# A three-helix minibinder against Spiroplasma RimP

The starting design was an 84-residue, three-helix minibinder set against ribosome maturation factor RimP from an unclassified Spiroplasma. All structures were modelled, and changes in binding were judged by computation rather than by experiment.

Target: MKLHSILNELKIDITDQFKNEKVNVYEINIYNEFESDIIQVLLENKDGSPIHFDDLIKYNELVSNLLDSKYDSIEEEYMLEVSSAGAEREIKSEDVLKELVGKYFFVQTKIPFENDLNEFSAELKEINNDKYLFTFFIKGRPKKVELKYSDIEFIRFSVKL

Starting design: MSAAKKEIIESMADAFVEEYEKVKEVYEEQDLAISPQAIGRRVVREIYDANEEITEEDAKELLKKIRPGKTYDEVREAFEELAQ

Predicted starting complex, target first:
Amino acid sequence: MKLHSILNELKIDITDQFKNEKVNVYEINIYNEFESDIIQVLLENKDGSPIHFDDLIKYNELVSNLLDSKYDSIEEEYMLEVSSAGAEREIKSEDVLKELVGKYFFVQTKIPFENDLNEFSAELKEINNDKYLFTFFIKGRPKKVELKYSDIEFIRFSVKL
Amino acid sequence: MSAAKKEIIESMADAFVEEYEKVKEVYEEQDLAISPQAIGRRVVREIYDANEEITEEDAKELLKKIRPGKTYDEVREAFEELAQ
């Protein structure tokens, strides 16, 4: 079976896996990197508290066992990633973003900034005169992108490695 | 494999351990906990982005090696095997 052909069923089953746990499924994303499919499951505690690391490991095992038992015929090689929703939480206002210098984000721009590039993951390095300086690398080459908040289509937290 | 590429790959086990400790001690308090495979993939992505010596095919094979690991120890061991 092809992963993309069963996405809706997969999302339902994973969500049902957690209905009696103290977490909700915030979002399930499927993407591809280096020819590996990635099934990303984002969780948040029902009471809003941070997910303990030991609990996240348990939740990872629950989803992994579901995939191994019910979805063992998926043709694609994939990786399972289970994470707290806070690691990927959307930033919804400029006032909030202004407080987050030094944090790491995934950013999509309204207009391509470099030959059809309109997204990147980067550290917010500083803010000067209402311009936001993001820094990152492309194939070992350092890059800096300076944006006004109005240039940002979408921005969320991301985890830097 | 070139000596430069080998040295980069050998450093990945140490990078994985360092990031895992950050997740346990810092990221959990900030609701940023991520699973061992997620940490492993991000190590591969960072190495690919930072080093011209690491090709897309190299990154593909690195992900393939760590993909079976479900626990911290299994992912760490996969990186250590790559260093051999």

The binder's first helix lay against target Phe53, Val159 and Leu161. In the following loop, Ala33 and Ser35 made backbone hydrogen bonds with the target strand at Ser84 and Val82. From the second helix, Arg41 and Arg45 paired with target Glu33, and Arg41 also with Glu81. The third helix covered target Phe34, Glu35 and Met79.

## The strand-pairing loop and its flanking helices

The mutant E28K/L32K/I34F/D49L was predicted to bind far more weakly than the starting design. Binder Glu28 had hydrogen-bonded to target His52, Leu32 and Ile34 had met the Ser83–Ala87 stretch, and Asp49 had bonded to the Lys139–Gly140 backbone. No reliable complex emerged, so no single edit could be blamed.

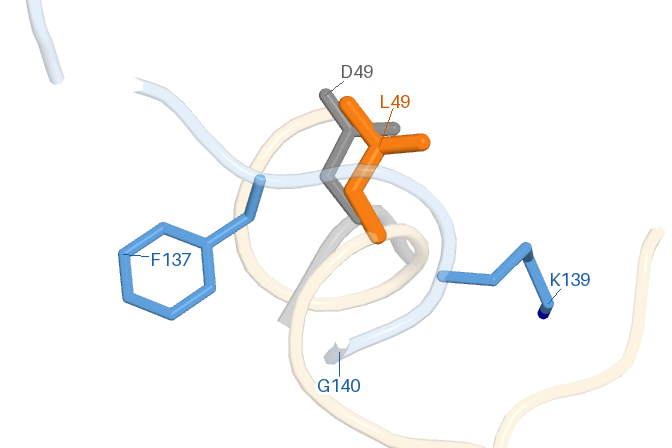
D49L overlaid on the earlier pose near Phe137, Lys139 and Gly140, with the old side chain gray, the new one orange and target residues blue. Only one of the repeated predictions is pictured each time, with dashes for its possible hydrogen bonds; the text goes by what most predictions agree on, which may be fewer bonds.

Predicted affinity rose with Q37P. Binder Gln37 had rested on target Met79 and hydrogen-bonded to the Leu80 backbone, whereas proline only grazed them. Those contacts did not explain the gain, but proline suits the first turn of a helix and may have steadied the second helix. This mutant became the parent sequence.

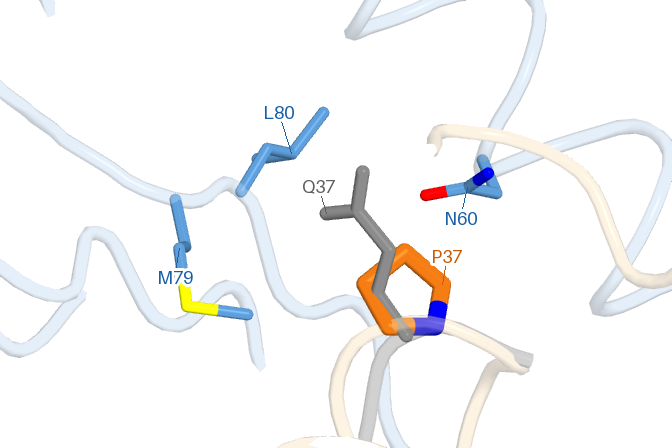
Q37P beside target Asn60, Met79 and Leu80.

I34F/E52W/I54Y/E56L scored far below the parent sequence and yielded no dependable pose. In the binder's loops, Ile34 had lain against target Ser83 and Val159, and Glu52 and Ile54 had met Lys139; Glu56, in the third helix, had touched Phe34. I34F had now appeared in both mutants that lost their pose, which made it suspect without isolating it.

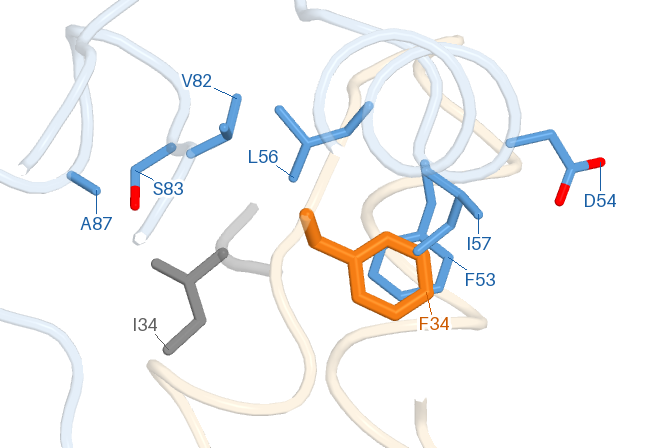
I34F overlaid on the earlier pose near target Phe53, Leu56, Val82 and Ser83.

V23Q, in the first helix, was predicted to weaken binding sharply. Binder Val23 had rested against target Phe53, and with glutamine the complex could not be modelled with confidence. A polar amide probably suited this nonpolar contact poorly, and may also have disturbed the binder's own packing.

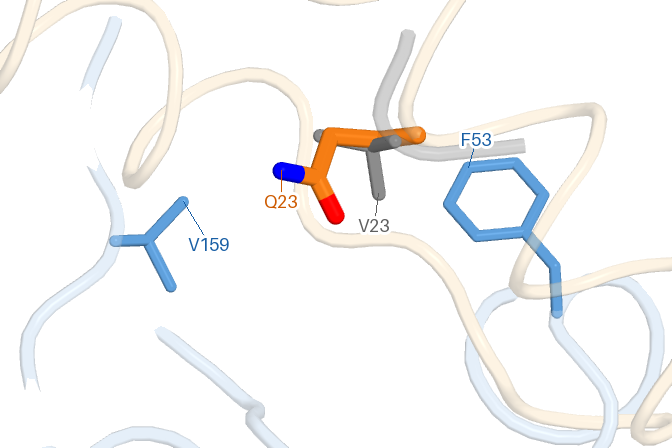
V23Q overlaid on the earlier pose near target Phe53 and Val159.

## The third helix and target Phe34

K60A ranked about level with the parent sequence and was not adopted. Alanine gave up the salt bridge from binder Lys60 to target Glu35 but still touched Phe34 and Glu35. The ion pair apparently added little, as is common where water competes for charged groups.

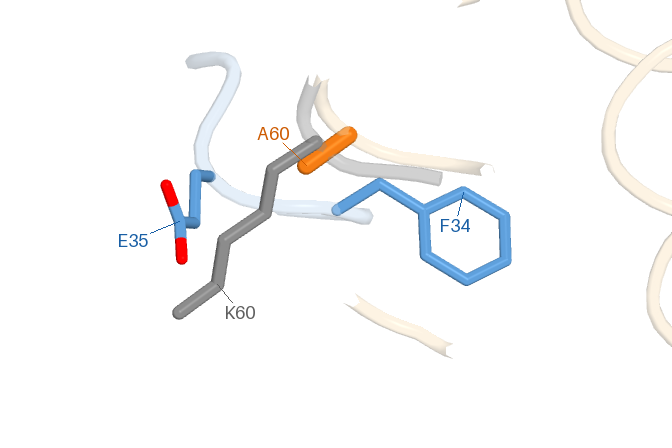
K60A beside target Phe34 and Glu35.

With A59L, predicted affinity fell steeply. Leucine contacted target Phe34 just as binder Ala59 had, while the first helix shifted, taking Val23 from target Phe53 to Leu161. The contacts gave no clear cause, though the larger side chain may have crowded a closely fitted site.

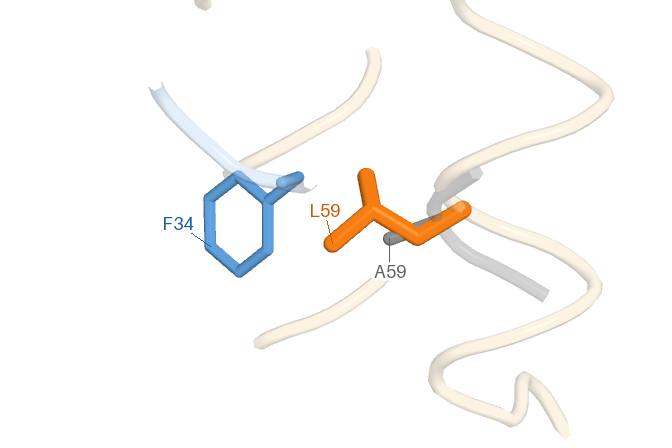
A59L against target Phe34.

E19R/N51Y/K60A/L63M was predicted to bind more tightly and became the parent sequence. Binder Arg19 only brushed target Leu161, which Glu19 had leaned on, and Tyr51 lost the backbone hydrogen bond from Asn51 to Lys139. Met63 kept leucine's contacts with target Phe34, Ser36 and Met79, perhaps fitting them more flexibly, and binder Val23 and Val26 settled onto Leu161. K60A had been neutral alone, but none of the other edits could be singled out for credit.

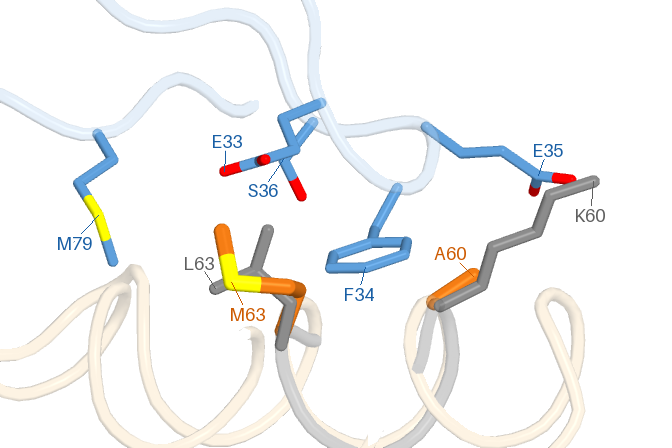
L63M and K60A near target Phe34, Glu35, Ser36 and Met79.

## Around target Phe53 and the Val82–Ser84 strand

The mutant K24Y/Y27M/A33Q/S35W ranked far worse. Binder Tyr24 stayed on target Phe53, Met27 exchanged Ala87 and Val159 for Leu161, and Gln33 kept its bonds to Ser84 but left Leu56. Trp35 lost serine's hydrogen bonds to target Val82, turning to Ile57 and Ser83. Disrupted strand pairing was a plausible cause, although the other edits may have contributed.

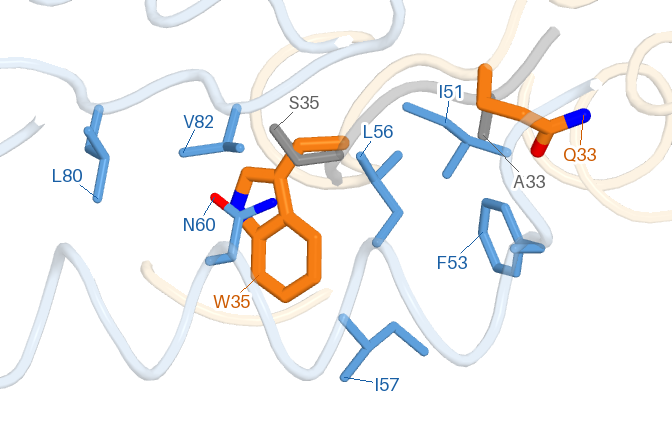
S35W and A33Q near target Phe53, Leu56, Ile57, Asn60 and Val82.

E28S left predicted affinity essentially unchanged, and the parent sequence stood. Serine touched target Phe53 as binder Glu28 had, suggesting that this first-helix position needed neither length nor negative charge.

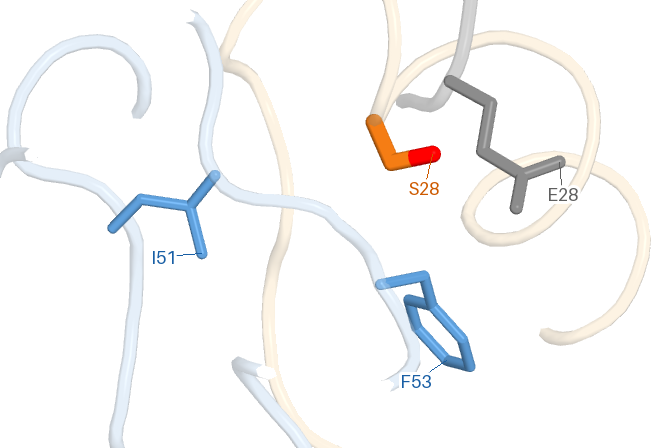
E28S beside target Ile51 and Phe53.

V26L/Y27I/A38Y/I66W scored below the parent sequence. Binder Leu26 and Trp66 lost the contacts their predecessors had made with target Leu161 and Met79, and Ile27 left Ala87 and scarcely reached Val159. Tyr38 stayed on target Glu81, adding contact with Val159 and a hydrogen bond to Glu88. These additions apparently did not offset the lost packing.

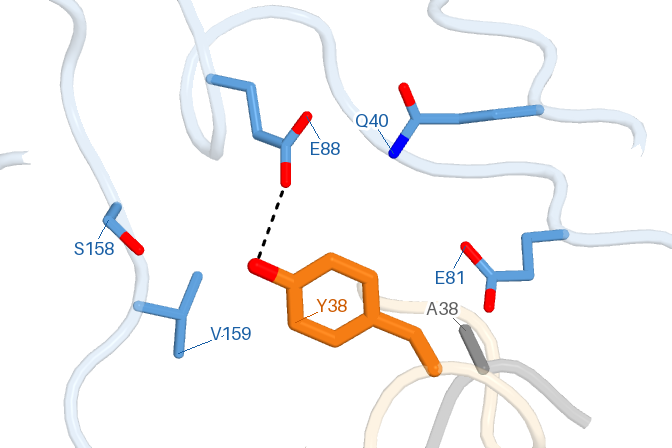
A38Y near target Glu81, Glu88 and Val159.

The loop edit I34K was predicted to weaken binding. Binder Ile34 had nestled against target Phe53 and Ser83, whereas lysine hydrogen-bonded to Ser83 and formed a salt bridge with Glu88. Nonpolar packing seemed worth more than these polar bonds. Together with the I34F mutants, this suggested a preference for a compact aliphatic side chain.

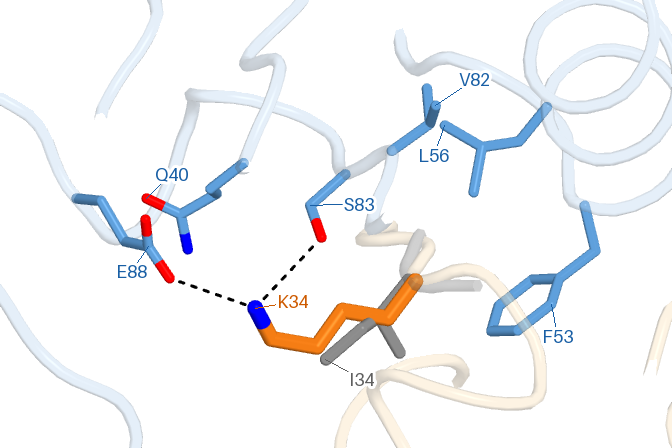
I34K near target Phe53, Ser83 and Glu88.

## The target's acidic surface and strand edge

Predicted affinity dropped a long way with P37D/Y48V/A59I/A60F. Binder Asp37 lost the contact that proline now made with target Met79. At target Phe34, Ile59 stayed in touch, but Val48 and Phe60 no longer did. Loss of cover over that ring could have contributed, as could bulk at position 59, echoing A59L.

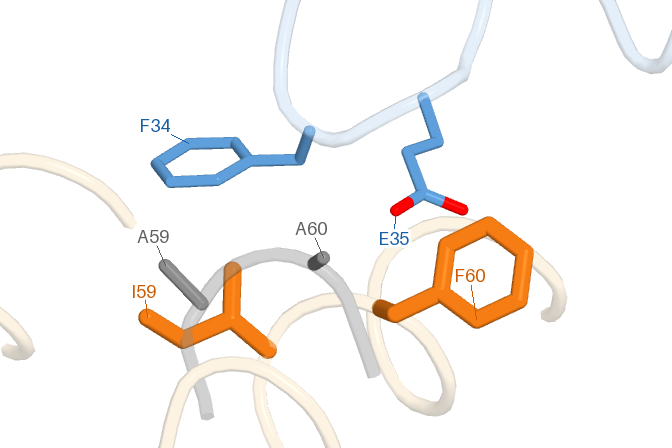
A60F and A59I beside target Phe34 and Glu35.

R42E, in the second helix, was predicted to bind much more weakly. Binder Arg42 had lain against target Leu161 and, in the starting design, had paired with Glu88. Glutamate left no trustworthy pose, possibly because the nearby target carboxylate repelled it.

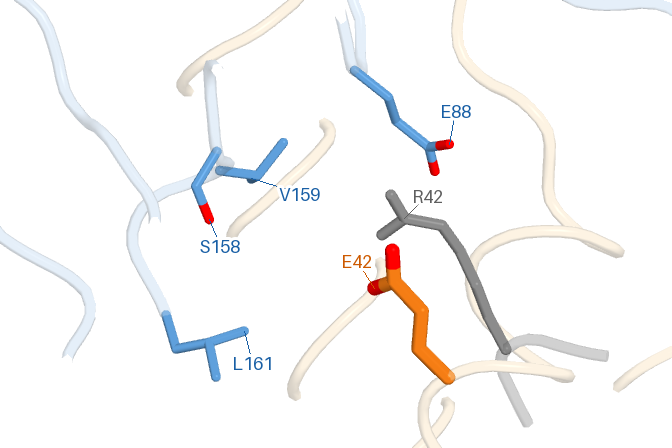
R42E near target Glu88, Val159 and Leu161.

E28Q/R45E/Y48R/E56D ranked worse than the parent sequence. Binder Gln28 left target Phe53, Asp56 lost a marginal contact with Phe34, and Arg48 stayed on Phe34 while adding a backbone hydrogen bond to Lys139. Glu45 replaced arginine's salt bridge to target Glu33 with a close approach of like charges. That repulsion was the likeliest cause, though it was not tested alone.

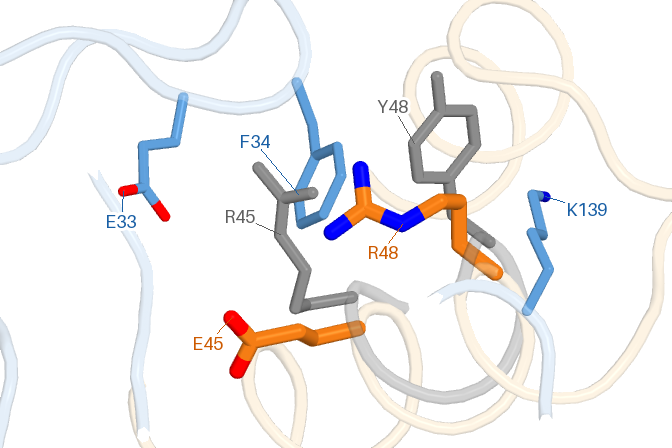
R45E and Y48R near target Glu33, Phe34 and Lys139.

R67W, in the third helix, scored far below the parent sequence. Binder Arg67 had formed a salt bridge with target Glu77 and a hydrogen bond to Ser36 while lying on Met79. Tryptophan kept only the Met79 contact. Unlike those of Lys60, these polar interactions appeared important, though the ring's bulk may also have mattered.

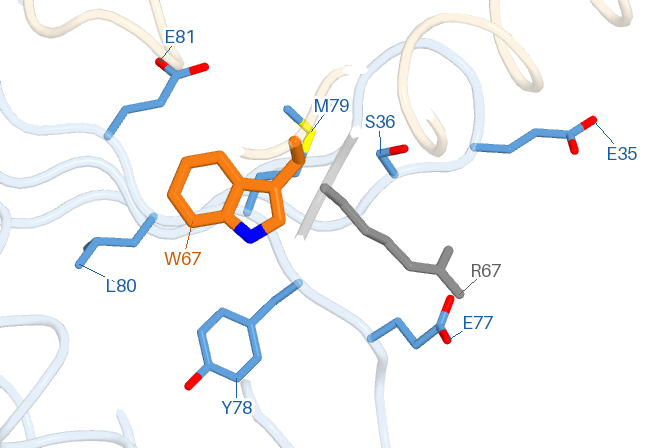
R67W near target Ser36, Glu77 and Met79.

L32W/S35M/V44L/D49Y was predicted to weaken binding greatly. Binder Trp32 left target Ser84 and Gly86 for Val159, Leu44 remained on Phe34, and Tyr49 gained a backbone hydrogen bond to Lys139. Met35 abandoned serine's bonds to target Val82 and lay against Phe53, Leu56 and Ile57. As with S35W, a large residue here coincided with lost strand pairing, but again other edits accompanied it.

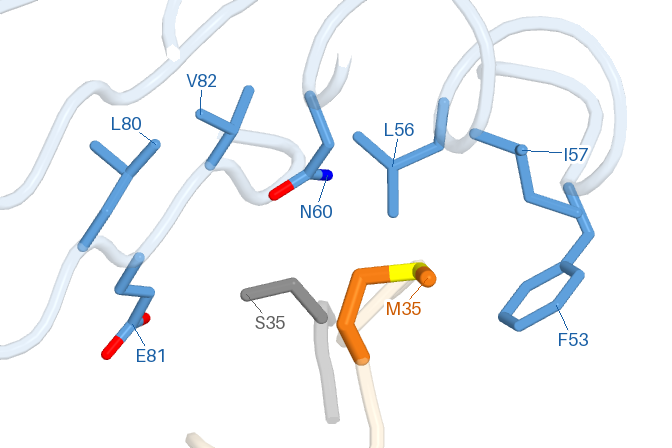
S35M near target Phe53, Leu56, Ile57 and Val82.

## The final design and what RimP favored

The best design, E19R/Q37P/N51Y/K60A/L63M, ranked far better than the starting design and had a confidently modelled interface.

Final design: MSAAKKEIIESMADAFVERYEKVKEVYEEQDLAISPPAIGRRVVREIYDAYEEITEEDAAELMKKIRPGKTYDEVREAFEELAQ

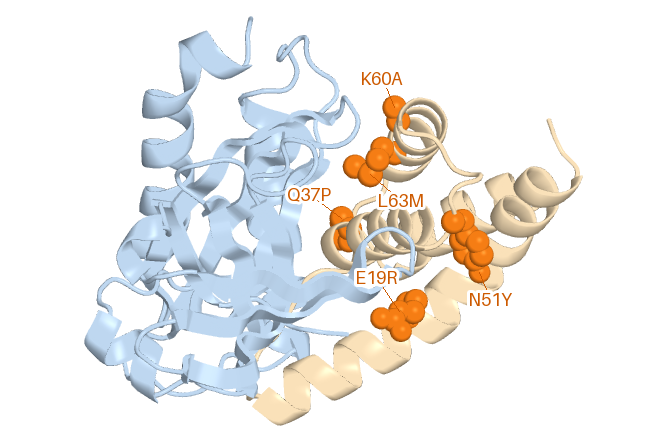
The final complex, with the target pale blue, the binder pale orange and side chains that differ from the start as orange spheres.

The predictions favored a binder loop paired with target Val82 and Ser84, using small Ala33 and Ser35, with aliphatic Ile34 against Phe53 and proline at position 37. They favored nonpolar Val23 beside target Leu161, and a close fit around target Phe34 from binder Val44, Tyr48, a small Ala59 and Met63. The target's acidic surface suited arginines: binder Arg41 and Arg45 at Glu33, Arg41 also at Glu81, Arg42 near Glu88 and Arg67 at Glu77. Binder positions 28 and 60 tolerated small, uncharged residues.

The single edits argued against glutamine at binder position 23, lysine at 34, glutamate at 42, leucine at 59 and tryptophan at 67. With less certainty, the combined edits argued against bulky residues in the strand-pairing loop and an acid at 45. New hydrogen bonds or salt bridges did not improve predicted binding when they came at the expense of existing packing.